# Minibinder design against a DUF5655 domain-containing protein

The target was a DUF5655 domain-containing protein from unclassified Acidobacteriota.

Target sequence: MSAKKTKRDRPAKRKPPTMRERPKMPPVSEEMKQWSAMLKTELIGWPQVTSRPMFGMSGMYRRKKIFAALPVTRGFDASSSIIFRFDPMPADLNQRALKEPRITPGTRWFSFEIQSTEDLRDALWWLNQAYEAAKK

Starting binder sequence: MFYVEAMEVYGDEEVFVAAAMGETAEELVEKFAEEIEELLEKGELYIDYLNVAFNGDFEQLELDGVEDKEEVKKALKKLKKFLKELAER

Modelled complex:
């Protein structure tokens, strides 16, 4: 990334931003927030992964490519689900996803519903697949 | 449906600024301009990046610290162009 493009001098000269309220959205459960935090902690340790807030979620990027989003204050849908991206979805992974009751398939974005802490292992497996695909 | 969410980076924190949605690029830009108008008039606006979404695709648009009327005008034109390109993918 461009190291020449620096932000202005430290914000100490500019007044701190006023906290602004986001539009109210259905709350994400405290349990889902905890699951997202656990997953984010793992993903941030992966090579070249960064995170930025997006629409009440943590957008997860490998380099400049988004590969997942984890609910923080707003979820992808009404369930306790993470979402991850494939473009395109490999045929073998697609067949596996079609057999997975916790997955709701989309064109490029797939949701995985987390119903218990034990589901985090499988969620991480899918997140890793999306992360690997994002290097293309 | 197009979505936009403007964010400010203050130190190491990302702070929410404004959000809008619209069915067309033109509608979204108009509504987003309305959402930031008060902050702009008060001299309280500062935008570092935009999160943009369309049809389940998410993209990020880096800006160069948008805070005054001329910078906003340029940012809105850049956003409108970006939205139209995104819809063509």
């Amino acid at each position: 990334m461009s190291a020449k493009k620096t932000k202005r001098d430290r914000p100490a000269k500019r007044k701190p931003p006023t906290m602004r309220e986001r539009p109210k959205m259905p709350p994400v459960s405290e349990e889902m927030k905890q699951w997202s935090a656990m997953l984010k902690t793992e993903l941030i340790g992966w090579p070249q992964v960064t995170s930025r807030p997006m629409f009440g979620m943590s957008g997860m990027y490998r380099r400049k490519k988004i590969f997942a989003a984890l609910p923080v204050t707003r979820g992808f849908d009404a369930s306790s689900s993470i979402i991850f991206r494939f473009d395109p979805m490999p045929a073998d992974l697609n067949q596996r996803a079609l057999k997975e009751p916790r997955i709701t398939p989309g064109t490029r974005w797939f949701s995985f519903e987390i119903q218990s802490t034990e589901d985090l292992r499988d969620a991480l497996w899918w997140l890793n697949q999306a992360y690997e695909a994002a290097k293309k | 449906m197009f979505y936009v969410e403007a964010m400010e980076v203050y130190g190491d924190e990302e702070v929410f600024v404004a959000a809008a949605m619209g069915e067309t690029a033109e509608e979204l830009v108009e509504k987003f301009a309305e959402e930031i108008e008060e902050l702009l008039e008060k001299g309280e606006l500062y935008i570092d990046y935009l999160n943009v979404a369309f049809n389940g695709d998410f993209e990020q648009l880096e800006l160069d610290g948008v805070e005054d009327k001329e910078e906003v005008k340029k940012a809105l034109k850049k956003l409108k162009k970006f939205l139209k390109e995104l819809a063509e993918r």

Every structure and binding effect described here was computed, not measured.

## The binder's sheet and flanking loops

Step 1 made E44K, Y49F and F54K in the starting design, and the computed result was weaker binding. Binder Y49, on strand 3, had rested against target R52, while binder E44 and F54 had no steady partner. The variant could not be placed reliably on the target, so no single edit could be blamed. The starting design stayed as the current lead.

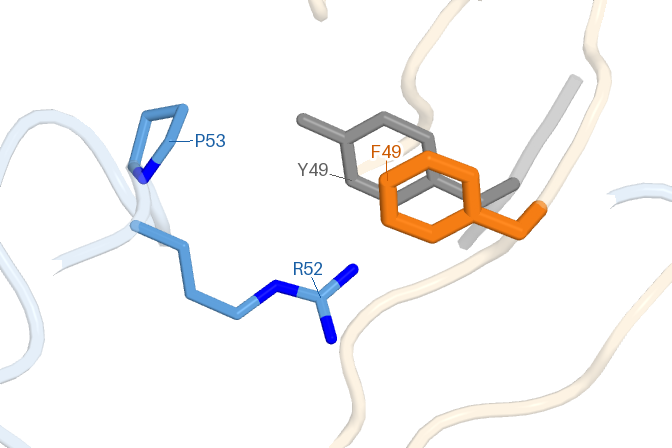
Y49F beside target R52 and P53, with the old side chain gray, the new one orange and target residues blue. Here and below, any dashes link polar atoms that lie close in one sampled model; only those that persist from model to model count as bonds in the text.

Step 2 introduced F16M, L39I and Y46F. Predicted affinity was about the same. In a shifted pose, binder position 16 traded target R20 through P23 for M19, position 39 moved from target R20 to P17, and position 46 from target R8 to K7 and R10. Binder E35 gained a salt bridge to target R20. These exchanges apparently balanced out, and none was kept.

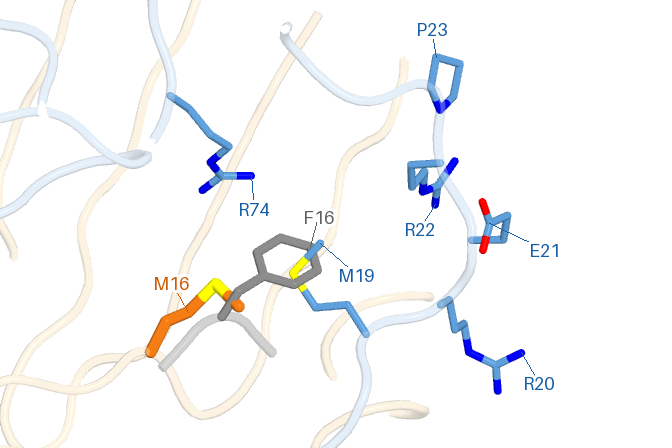
F16M with the target stretch from M19 to P23.

For step 3, with Y10T, N51F and V52K, the predicted binding verdict was unfavorable. Binder N51 had hydrogen-bonded to the backbone of target P53 and touched M54 and F55. Binder Y10 had lain against target P16 and P17, and binder V52 had only grazed target F55. Phenylalanine cannot make that side-chain hydrogen bond, a possible cause, but the discarded variant gave no dependable structure to check.

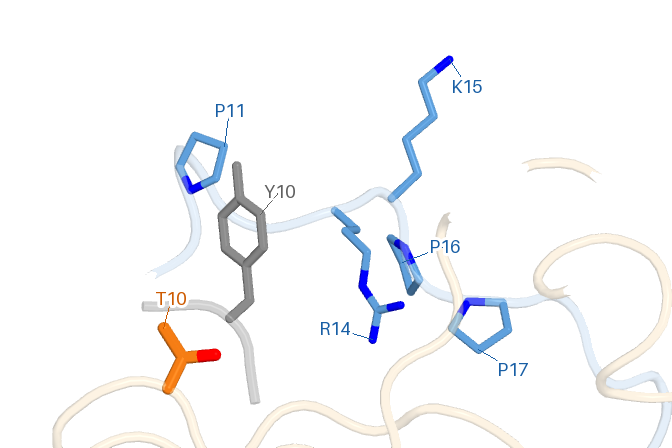
Y10T near target R14, K15, P16 and P17.

In step 4, Y46E, E62L and D64E were predicted to disfavor complex formation. Binder E62 had formed a salt bridge with target R52, which leucine cannot do. Binder Y46 had touched target R8, and binder D64 had brushed target K5. Losing the charge pair may have mattered, although the new binding mode was uncertain. The edits were dropped.

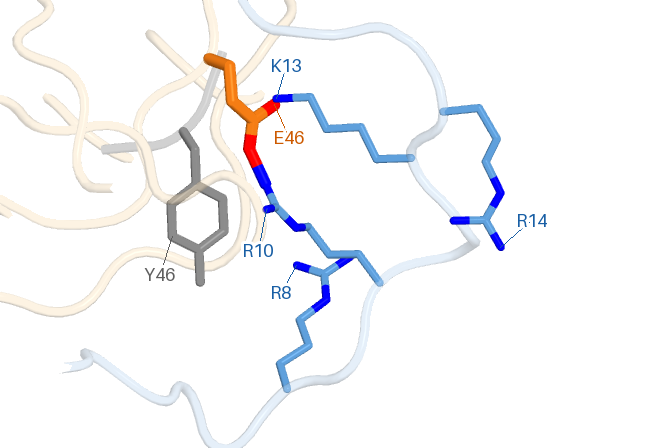
Y46E among target R8, R10, K13 and R14.

Applied to the current lead in step 5, Y3F, E62R and D64T disfavored modelled binding. Binder position 3 kept an aromatic ring where it had met target F55, and position 64 had little contact to lose. E62R put a positive charge where the binder had paired with target R52. No reliable pose emerged and nothing was kept, but two setbacks without E62 suggested that its acid was useful.

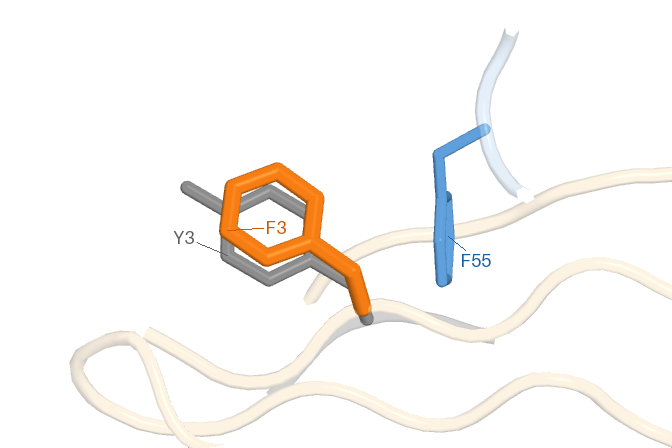
Y3F next to target F55.

## The target's hydrophobic patch and R52

With V9D, E14S and F58L in step 6, predicted binding appeared enhanced. Binder V9 had scarcely reached target R52, whereas D9 formed a salt bridge with it. Binder L58 retained target M54, F55, I83 and W109, added F76, and made a backbone hydrogen bond to W109, perhaps because the smaller side chain let strand 4 settle closer. Binder S14 still touched target P53, and the backbone of binder G65 gained a hydrogen bond to target K5. All three edits entered the current lead, with the credit unresolved.

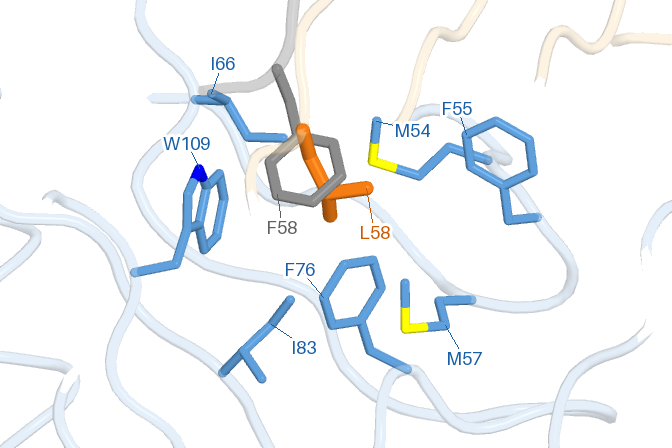
F58L among target M54, F55, F76, I83 and W109.

Computed for E5M, F16Y and G65Q in step 7 was far weaker binding. Binder E5 had formed a salt bridge with target R22 and both touched target F55 and hydrogen-bonded to its backbone. Methionine is a poor substitute in those polar roles. Binder F16 had contacted target R20 and R22, and binder G65 had bonded to target K5, so these edits may also have contributed. The variant lacked a credible pose and was set aside.

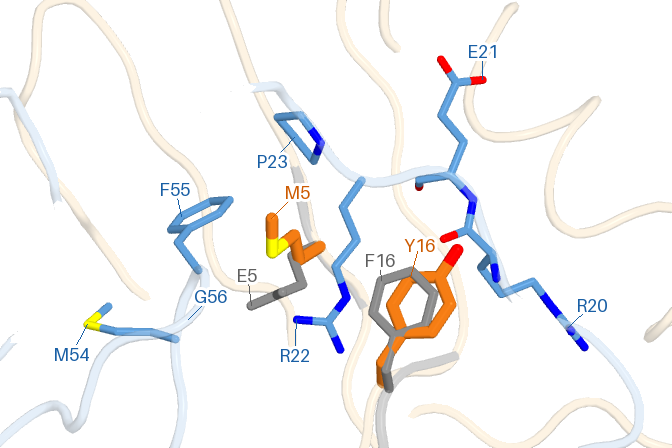
E5M and F16Y laid onto the earlier design's pose, with target R20, R22 and F55.

Step 8 tried D9E, Y46W and A53I. Predicted affinity worsened. Each new side chain reached further: binder E9 bridged target K7 as well as R52, W46 spread from target R8 through P11, and I53 added target F76 to F55. However, the pose shifted, separating binder L58 from target F55 and breaking the bond from binder G65 to target K5. Those losses may have outweighed the gains, and the current lead stood.

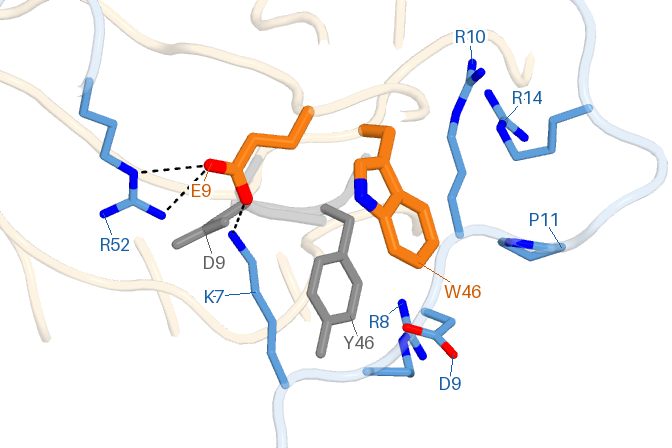
Y46W and D9E with target K7 through P11 and R52.

## Strand 1 and the following loop

Looking at Y3I, Y10E and M21A in step 9, the computed verdict was roughly neutral. Binder I3 touched target P23 and F55 just as tyrosine had, suggesting that a ring was unnecessary there. Binder Y10 had touched target R10 and hydrogen-bonded to target R14; glutamate made a salt bridge to R14 instead. Binder position 21 had no steady contact in either form. The edits were not retained.

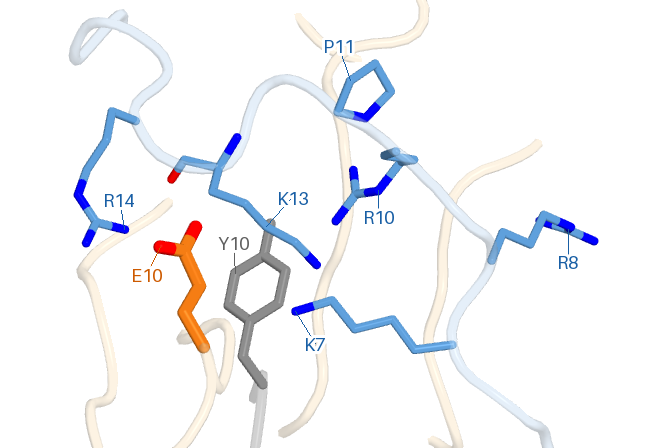
Y10E near target K7, R10 and R14.

In step 10, E5R, E13K and S14A were predicted to strongly disfavor complex formation. Two edits reversed binder charges that had been paired, E5 with target R22 and E13 with target R10, while the third trimmed a side chain beside target P53. Repulsion from this basic stretch of the target was a plausible cause, though the complex could not be modelled with confidence. The current lead was unchanged.

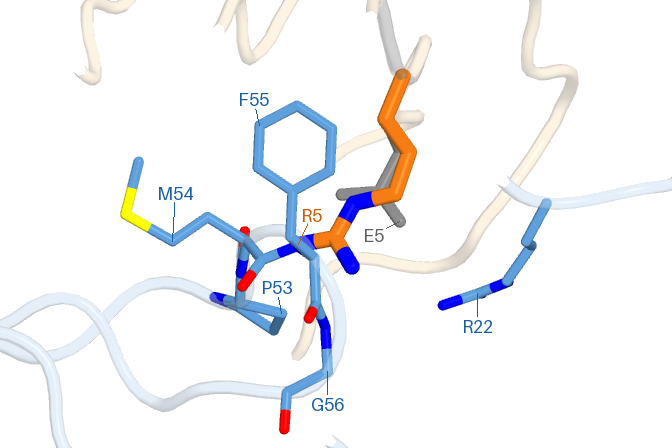
E5R laid onto the earlier design's pose, beside target R22 and F55.

Applied to the current lead in step 11, E5R, Y10A and D64H sharply reduced predicted binding. Besides reversing binder E5, the set removed the binder ring that had met target R10 and R14 and altered a marginal contact with target K5. It yielded no trustworthy pose and was dropped. Every replacement of E5 had now accompanied a large loss, although none had been tested alone.

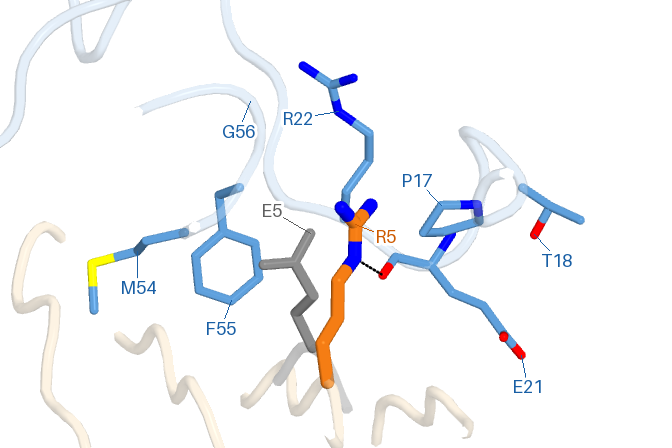
E5R with target E21, R22, M54 and F55.

## Around target M25, F55 and Y61

In the presence of Y3M, Q60E and G65E in step 12, modelled binding appeared enhanced. Binder Q60 had hydrogen-bonded to target R52 and Y61; the similarly shaped glutamate kept the Y61 bond and formed a salt bridge with R52. As the pose shifted, binder M3 kept target F55 and exchanged P23 for M25, while binder M21 picked up target P23. Binder E65 lost glycine's bond to target K5 and found no steady partner. The new charge pair and hydrophobic contacts may both have helped, and all three edits were carried forward.

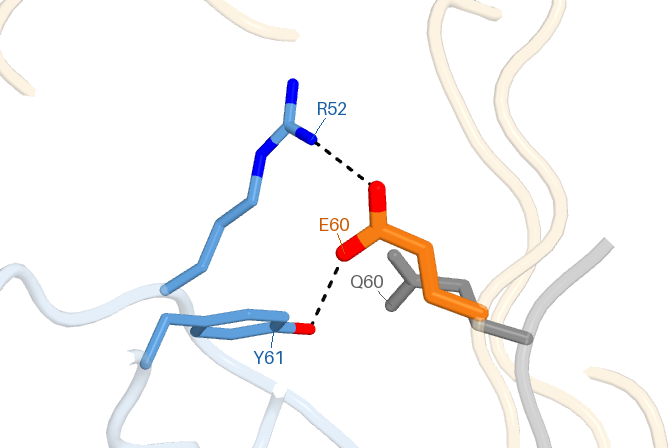
Q60E with target R52 and Y61.

For Y10R, A53M and E65I in step 13, the computation gave tighter binding. Binder A53 had reached only target F55, whereas the longer, flexible methionine spanned M25, F55 and F76. Binder I65 gave an idle position contacts with target T6 and R10. Binder position 10 left target K7 to lie along target R14 and hydrogen-bond to its backbone, despite their like charges. Binder E60 lost its close packing against target R52. The wider nonpolar coverage plausibly helped, and the three edits joined the current lead together.

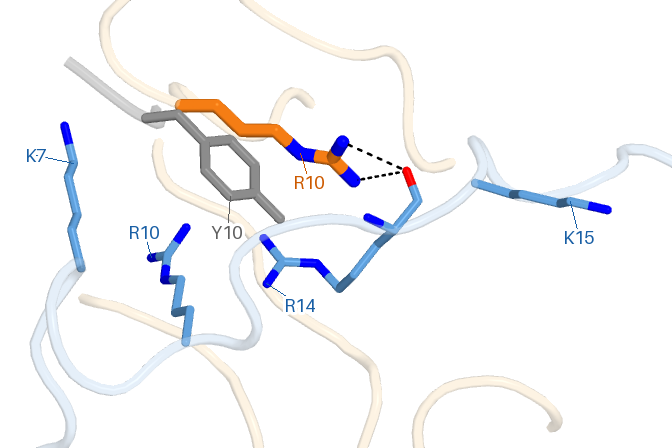
Y10R near target K7, R10, R14 and K15.

## Helix 1, the loops and the rim of the patch

Step 14 brought V4A, D9N and E35D. Computed affinity declined. Neutral binder N9 gave up salt bridges with target K7 and R52 for a backbone hydrogen bond to target R10. Binder position 4 remained marginal, while D35 gained target M19 and a salt bridge to R20. Elsewhere, binder R10 lost its bond to target R14, and binder M53 lost target F76. The new contacts seemingly did not repay these losses, and the set was dropped.

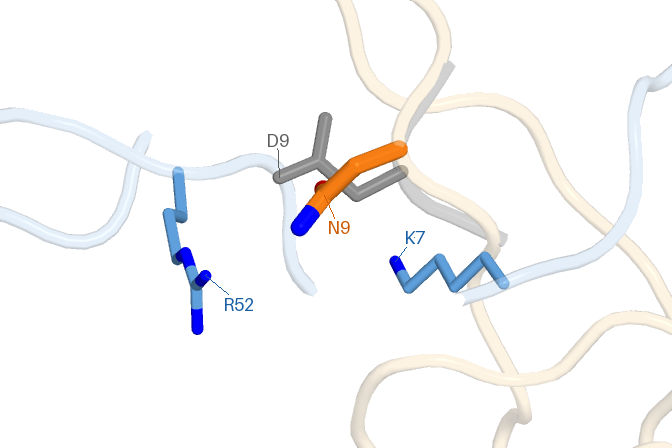
D9N with target K7 and R52.

For A19L, L39E and D57N in step 15, the modelled verdict was unfavorable. Binder L19 added target P23 and F55 to R22, and binder E39 still touched target P17. Binder N57 met target W109 but forfeited the salt bridge with R108. That loss may have counted, as may the parting of binder L58 from target F76 and the broken bond from binder R10 to target R14. Nothing was kept.

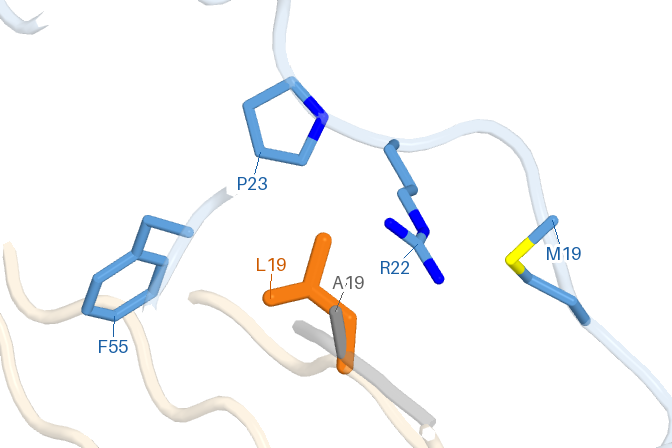
A19L among target M19, R22, P23 and F55.

In step 16, E35V, M53Y and I65G were computed to disfavor complex formation by a wide margin. Binder Y53 held target F55 and F76 but missed M25, perhaps because a rigid ring adapts less readily than methionine. Binder G65 lost target T6 and R10, while binder V35 found target R20. The pose moved, costing the contact of binder Y46 and the hydrogen bond of binder R10 with target R14, plus the salt bridge from binder D48 to target R10. The current lead stood.

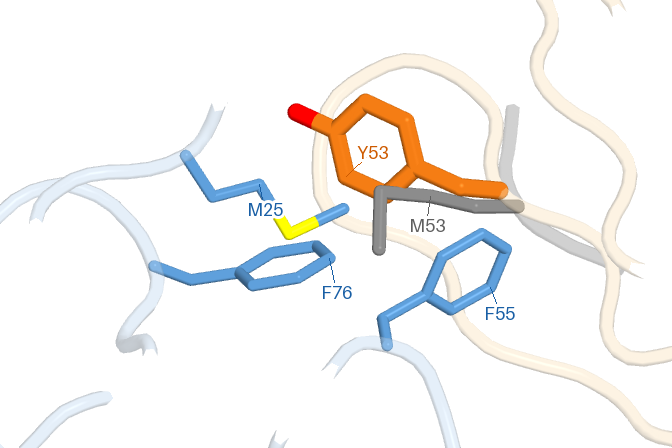
M53Y with target M25, F55 and F76.

Applied to the current lead in step 17, R10I, M53E and I65D greatly weakened predicted binding. Acids replaced binder M53, which had sat among nonpolar target M25, F55 and F76, and binder I65, which had met target T6 and R10. Isoleucine at binder position 10 could not hydrogen-bond to target R14 as arginine had. Burying a charge at position 53 was probably costly, but no dependable pose confirmed it. The edits were discarded.

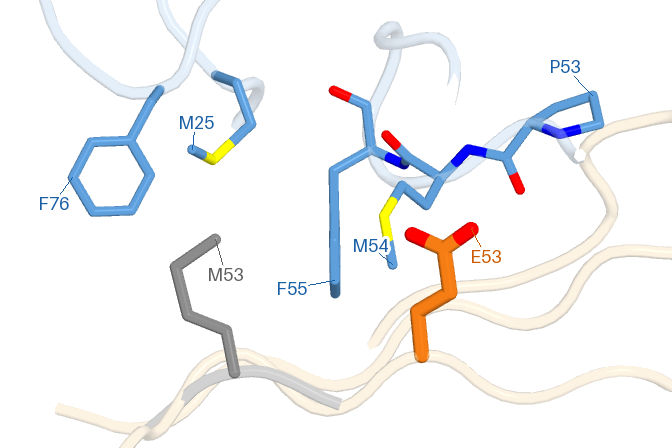
M53E laid onto the earlier design's pose, with target M25, F55 and F76.

With L39F, D64W and E67W in step 18, computed binding appeared diminished. Binder F39 and W67 merely kept their predecessors' partners, target P17 and K5, while binder W64 settled against target S2 and K4. Meanwhile, binder L58 lost target F76 and binder I65 lost target T6. Extra bulk at the edge may have disturbed the fit elsewhere, and it was not adopted.

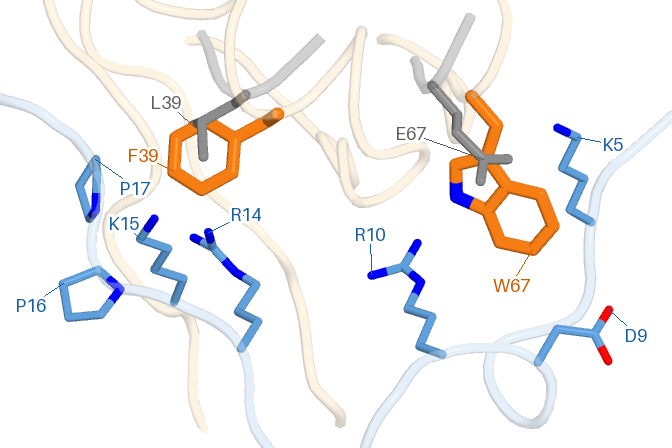
E67W and L39F with target K5, P16 and P17.

## The whole interface

The best design overall came from step 13 and was predicted to bind far better than the start. It carried Y3M, V9D, Y10R, E14S, A53M, F58L, Q60E and G65I.

Final binder sequence: MFMVEAMEDRGDESVFVAAAMGETAEELVEKFAEEIEELLEKGELYIDYLNVMFNGDLEELELDIVEDKEEVKKALKKLKKFLKELAER

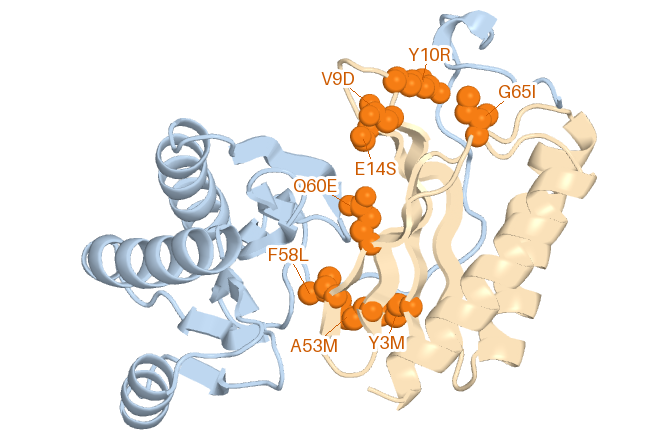
The final complex, with the target pale blue, the binder pale orange and side chains that differ from the start as orange spheres.

Because edits always came in groups, the preferences at single positions remained inferences. The predictions favored aliphatic or flexible nonpolar side chains over target M25, M54, F55, F76 and W109, supplied by binder M3, M53 and L58. Beside them, binder E5 and N51 provided hydrogen bonds to the target backbone at F55 and P53.

Around that core, the predictions favored acids facing the target's basic residues: binder D9, E60 and E62 at target R52, and binder D57 at target R108. In the loops, they favored a long hydrogen-bond donor at binder position 10 and a nonpolar side chain at 65.

The predictions argued against replacing binder E5, removing the charge at 9, 57 or 62, putting an acid or an aromatic ring at 53, and loading the periphery with large aromatics. Extra contacts tended not to improve predicted binding when they came at the expense of those with target F55 and F76.